Scientist: The target is a HicB-family antitoxin from a type II toxin-antitoxin system of a Trueperaceae bacterium, perhaps one domain of it. The binder is a 74-residue minibinder.
Target: MTRLKPYKGYTAEAKIDVDAGSLSGRVTGLRDVLHFEGSTVPELTNAFHEAVDDYLEWCAELGEKPERPYSGNVFVRMTPDEHKELALTAELQGTSINALVLAAIARYLDGGRDPNGDQETKVVPHRSHVEPAPTRSGRAAHR
Starting binder: SKERIVRKIELVFNFLENLPEWADSLEQFAWNVKKKKERLNHLIEKLKGSKEAREAKKRLKKYEKKAEEILKSQ
Where does the binder sit?

Colleague: Two binder helices cover a target surface with three parts: a helix carrying the acids E50, D54, E57 and E61 along with W58; strands including K15, R26, H35 and E37; and a loop from R31 to L34. Binder helix 1 reaches the helix and strands, where its W22 lies across K15, S24, G25, R26 and H35. Binder helix 2 mostly follows the loop. Both the structures and the verdicts on binding come from computation; nobody has measured either.

Scientist: First trial: F15T, in helix 1. Stronger binder, weaker binder, or no change?

Colleague: F15 rests against target L34, H35 and W58. The prediction is a stronger binder, so F15T joins the working design. T15 touches only V33 and H35, so its own contacts don't explain the gain. Binder R7 now forms a salt bridge with target E50, which may help.

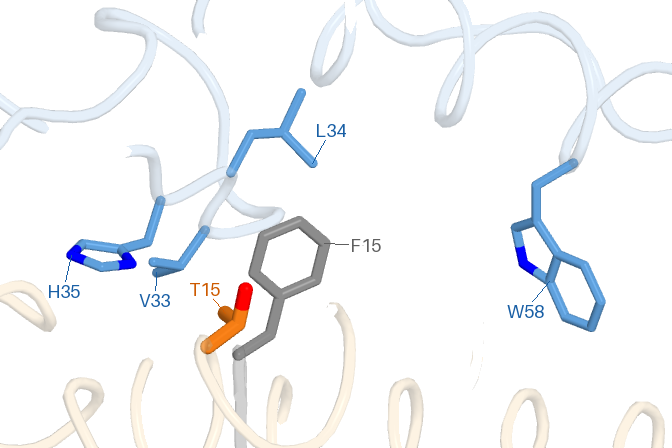
Close-up of F15T, with the old side chain gray, the new one orange, and target residues V33, L34, H35 and W58 blue. Only one of the repeated predictions is pictured each time, with dashes for its possible hydrogen bonds; only those that persist from model to model count as bonds in the text.

Scientist: Next trial: N14R in helix 1 with K35R in helix 2. What happens to affinity for the target?

Colleague: N14 hydrogen-bonds to target E37, and K35 forms a salt bridge with E64. Predicted affinity rises, and both mutations are carried forward. R14 now has a salt bridge with E37, while R35 pairs with both D32 and E64. Positive charge facing acids probably helps, though this trial can't divide the credit.

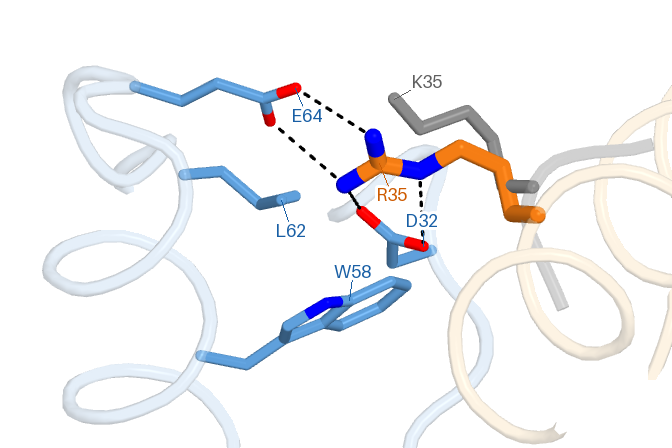
Close-up of K35R, with target residues D32, W58, L62 and E64.

Scientist: Now four mutations: W22E, A23D, W31Y and R35N. Do they affect how the binder binds?

Colleague: W22 covers a broad patch from target M1 to H35, and its backbone hydrogen-bonds to R26. A23, in the loop between helices, grazes V33; W31 lies on R31 and D32; R35 pairs with D32 and E64. They seem to matter a lot: binding is predicted to weaken greatly, and the working design stays as it was. E22 and D23 find no lasting contact, and N35 only brushes D32 and W58. Y31 keeps its neighbors and adds a hydrogen bond to D32. Binder E21 and D24 also lose their salt bridges with K15 and R26. Losing the large aromatic at 22 is a likely contributor, but the mutations aren't separated.

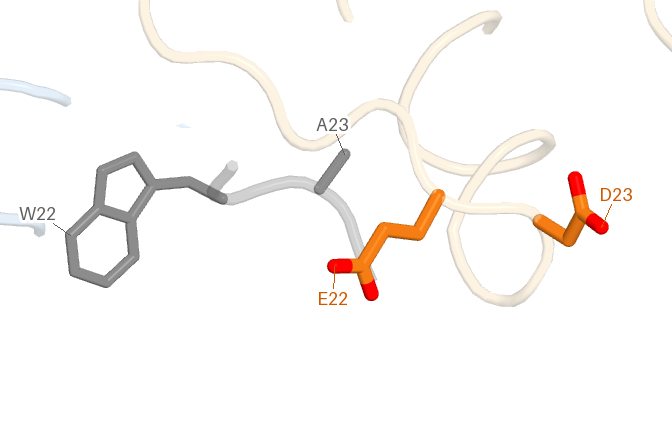
Close-up of W22E and A23D, with the old binder laid onto the new pose; no target residue is close enough to be drawn.

Scientist: Take N18H in helix 1 and N41F in helix 2. Is binding diminished?

Colleague: N18 sits against target H35, and N41 touches nothing steadily. Binding is predicted to be undiminished, at about the same level, so neither mutation is adopted. H18 still meets H35, and F41 still has no partner. That probably explains the small effect, although W22 gains a hydrogen bond to H35 and Q28 loses contact with V33.

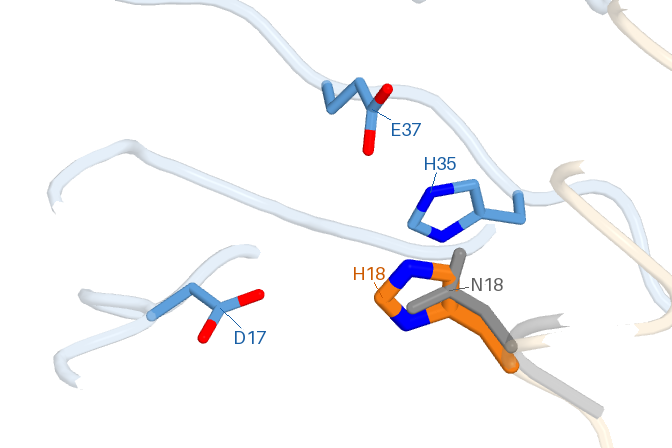
Close-up of N18H, with target residues D17, H35 and E37.

Scientist: K8R, N18V, E21S and A23F come together. Keep the variant or drop it?

Colleague: K8 pairs with target D54 and E57, N18 meets H35, E21 pairs with K15, and A23 only brushes V33. Drop it: predicted binding suffers badly. R8 keeps both salt bridges, V18 still meets H35, and F23 gains a contact with V33. S21, however, touches nothing steadily, W22 loses S24 and H35, and D24 loses R26. The missing negative charge opposite K15 may be part of the problem, but the trial doesn't isolate it.

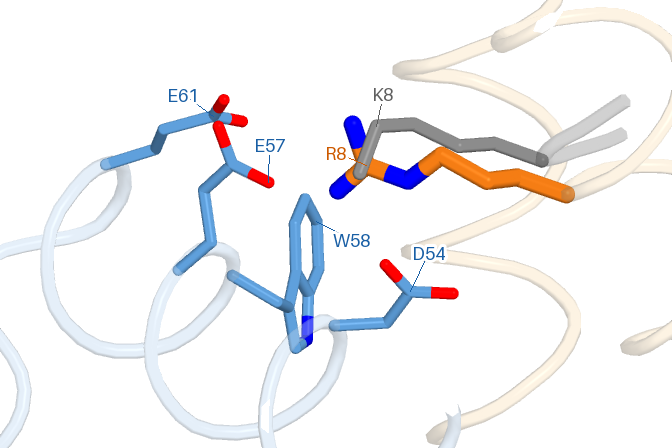
Close-up of K8R, with target residues D54, E57, W58 and E61.

Scientist: Then E21G, A23R, R35K and K46L. Which bin: stronger, weaker or no change?

Colleague: E21 pairs with target K15, A23 grazes V33, R35 pairs with D32 and E64, and K46, late in helix 2, pairs with E61. The prediction is a much weaker binder, and the working design stands. G21 has only a backbone hydrogen bond to K15, while R23 and L46 hold nothing steadily. K35 keeps E64 and rests against D32. W22 shifts, losing H35 and its backbone bond to R26. Fewer charge pairs may contribute, with no single mutation to blame.

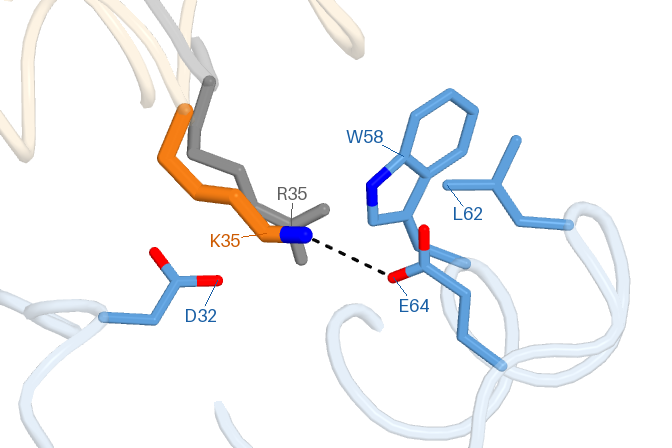
Close-up of R35K, with target residues D32, W58, L62 and E64.

Scientist: What happens to affinity with L19K, A23V, K36R and K46V?

Colleague: L19, in helix 1, lies on target V33, which A23 also grazes. In helix 2, K36 pairs with D32 and hydrogen-bonds to the backbone of V33, and K46 pairs with E61. Predicted affinity falls sharply, so nothing is kept. K19 only brushes D17, V23 is much like A23, and V46 has no steady contact. R36 keeps the bond to V33 and reaches W58, but loses D32. R14 also loses E37. Putting a charge where a nonpolar side chain met V33 probably hurts, though it may not act alone.

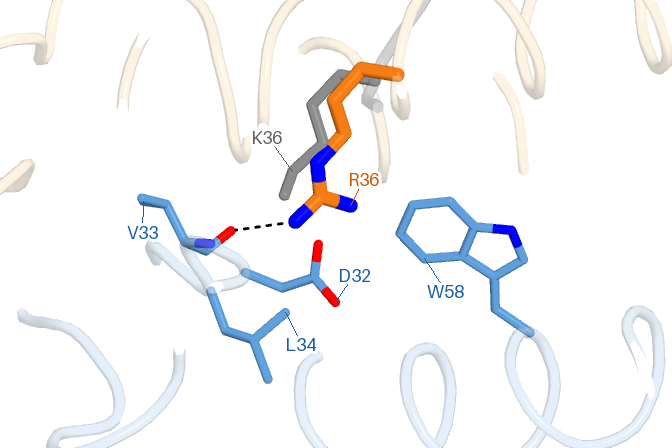
Close-up of K36R, with target residues D32, V33, L34 and W58.

Scientist: Does the set L11R, T15R, R35K and I44R affect binding?

Colleague: L11 sits against target E50, T15 against V33 and H35, and R35 pairs with D32 and E64; I44 has no steady contact. It doesn't appear to: predicted binding is about the same, and the working design is unchanged. R11 and R15 both pair with D54, R15 also hydrogen-bonds to the backbone of H35, K35 keeps only E64, and R44 touches nothing. Meanwhile R7 loses E50 and K8 loses D54. New charge pairs may simply offset lost ones.

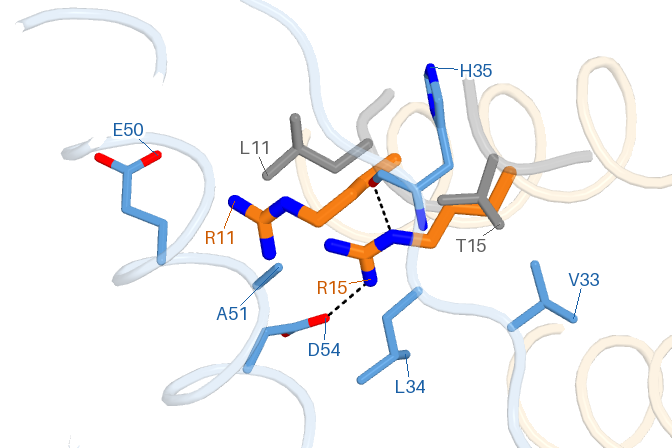
Close-up of T15R and L11R, with target residues V33, L34, H35, E50, A51 and D54.

Scientist: R4D, near the start of helix 1, comes with R35K. Is binding diminished?

Colleague: R4 pairs with target E57, and R35 with D32 and E64. No, predicted binding is about the same, and neither mutation is adopted. D4 has no steady contact, and K35 merely brushes E64. The contacts alone would suggest a loss, so these salt bridges may be expendable.

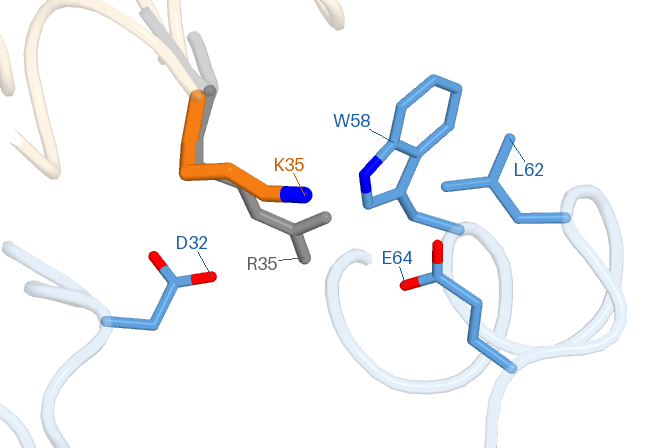
Close-up of R35K, with target residues D32, W58, L62 and E64.

Scientist: R7K, L11R, N18H and Q28H. Keep them or drop them?

Colleague: R7 pairs with target E50, L11 sits against E50, and N18 against H35. Q28, in helix 2, hydrogen-bonds to the backbone of L30 and R31 and touches V33. Keep them: binding is predicted to improve, and all four enter the working design. K7 retains E50, R11 pairs with E50 and D54, H18 still meets H35, and H28 keeps only the bond to R31. T15 gains a hydrogen bond to the backbone of H35. The added positive charge at 11 may help, but the credit belongs to the set.

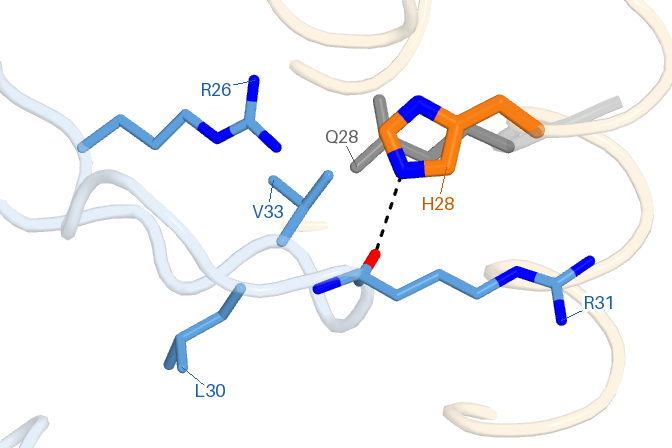
Close-up of Q28H, with target residues R26, L30, R31 and V33.

Scientist: Now a single mutation, R11K. Which bin?

Colleague: R11 pairs with target E50 and D54 and lies against E50 and A51. No change is predicted, so R11 stays. K11 keeps both salt bridges but loses the packing. Positive charge probably matters more here than the exact side chain.

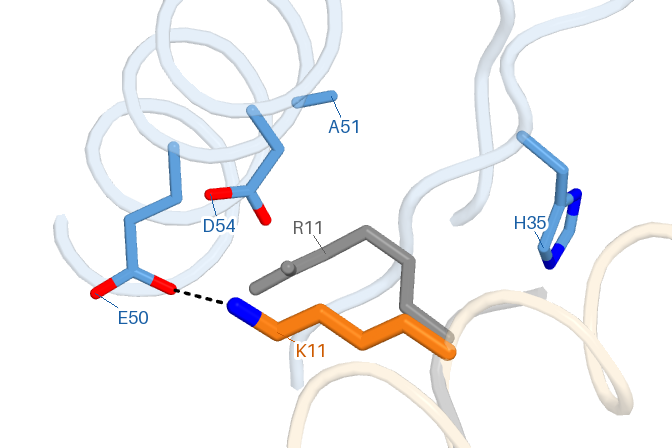
Close-up of R11K, with target residues H35, E50, A51 and D54.

Scientist: What happens to affinity with R14Q and W31H?

Colleague: R14 pairs with target E37, and W31 lies on R31 and D32. Predicted affinity falls, so both are left out. Q14 still touches E37 but without a charge. H31 keeps R31 and hydrogen-bonds to D32. Salt bridges from R4 to E57 and K36 to D32 also disappear. Weaker charge pairing is a plausible cause, whichever mutation drives it.

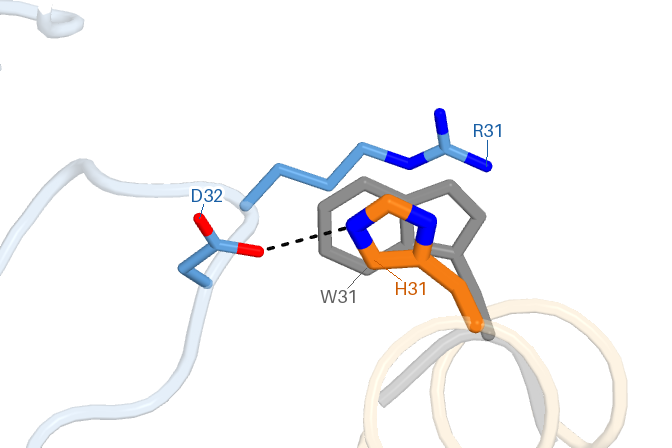
Close-up of W31H, with target residues R31 and D32.

Scientist: Do K7R, R14I, E27R and K36L affect binding?

Colleague: K7 pairs with target E50, R14 with E37, and K36 with D32 while also bonding to the backbone of V33; E27 grazes R31. They seem to: binding is predicted to weaken, and the working design remains. I14 only brushes H35 and E37, and R7, R27 and L36 have no steady contact. Two positive charges facing acids are gone, which probably hurts, but the shares are unknown.

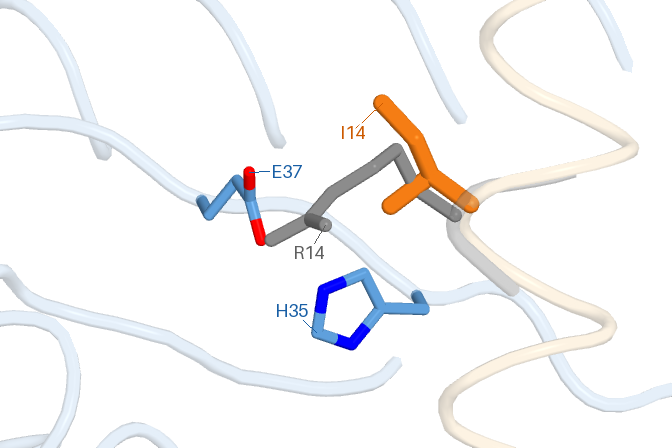
Close-up of R14I, with target residues H35 and E37.

Scientist: K7H alone. Is binding diminished?

Colleague: K7 pairs with target E50. Predicted binding is undiminished, about the same, so K7 stays. H7 hydrogen-bonds to E50, and that remaining polar link may be enough.

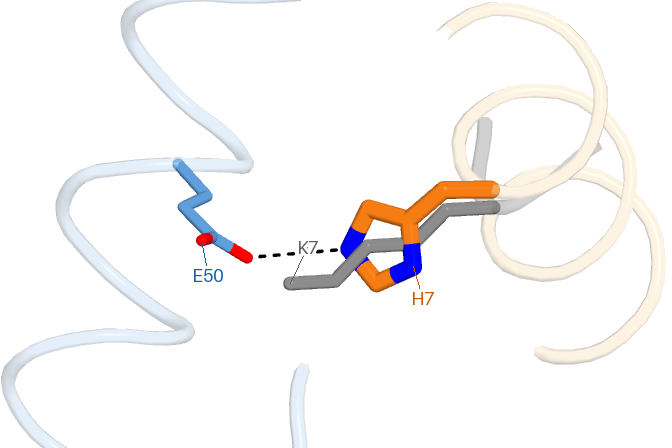
Close-up of K7H, with target residue E50.

Scientist: R39L alone, in helix 2. Keep or drop?

Colleague: R39 lies on target W58 and pairs with E61. Either way: predicted binding hardly shifts, and the working design keeps R39. L39 loses E61 but still covers W58, so nonpolar contact there may suffice.

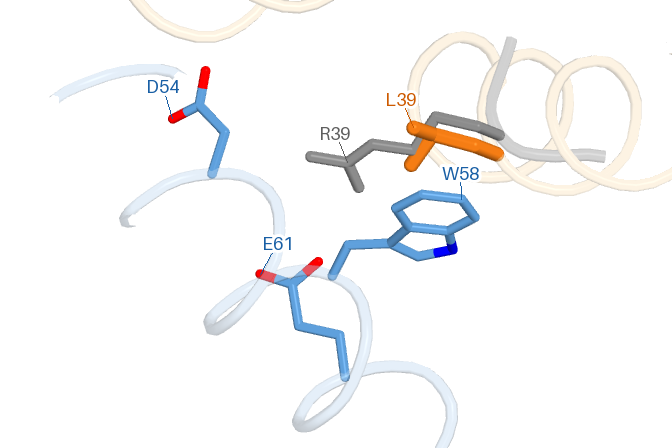
Close-up of R39L, with target residues D54, W58 and E61.

Scientist: Last, R11E, R14T, N32S and R39M. Which bin?

Colleague: R11 pairs with target E50 and D54, R14 with E37, and R39 with E61 while lying on W58. N32, in helix 2, hydrogen-bonds to the backbone of R31 and V33. A much weaker binder is predicted, and the set is rejected. E11 puts negative charge beside E50 and D54, T14 and S32 only graze their old neighbors, and M39 keeps W58 but not E61. Repulsion at 11 is a likely contributor, not a proven sole cause.

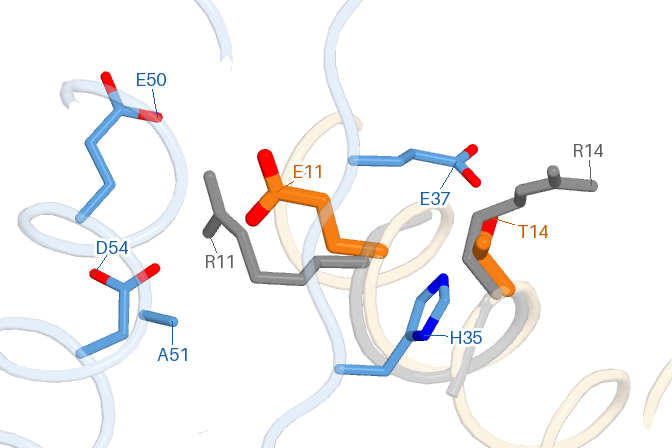
Close-up of R11E and R14T, with target residues H35, E37, E50, A51 and D54.

Scientist: So which design finishes best?

Colleague: The one set by R7K, L11R, N18H and Q28H, on top of F15T, N14R and K35R. It is predicted to bind far better than the start.
Final binder: SKERIVKKIERVFRTLEHLPEWADSLEHFAWNVKRKKERLNHLIEKLKGSKEAREAKKRLKKYEKKAEEILKSQ

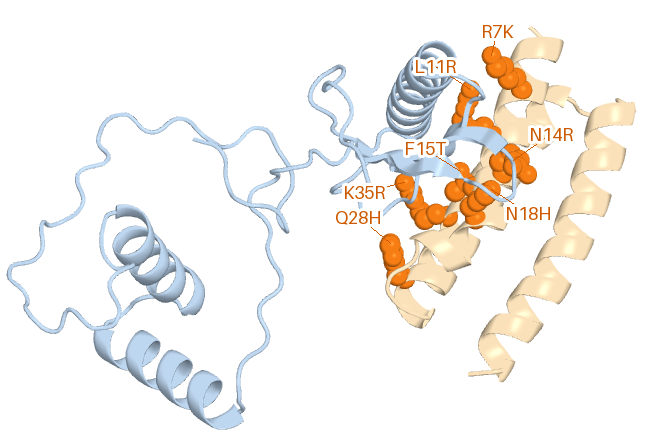
The whole final complex, with the target pale blue, the binder pale orange, and the side chains that differ from the start shown as orange spheres.

Scientist: What does this target want from a binder?

Colleague: The predictions favor positive side chains facing its acids. At 11, lysine and arginine serve equally well, and an acid is best avoided. At 14, arginine opposite E37 looks valuable: glutamine, isoleucine and threonine all appear in weakened sets, though never alone. Position 7 needs only a polar link to E50, since histidine does as well as lysine. Position 35 accepts arginine or lysine, and 39 tolerates leucine over W58.

Elsewhere the evidence is grouped, so it stays tentative. Keep the broad aromatic W22 across the strands, the acid E21 facing K15, nonpolar L19 against V33, and K36 near D32 and V33. Every set that replaces one of them is predicted to weaken binding. Above all, avoid placing acids against the E50 and D54 patch, or giving up several contacts at once.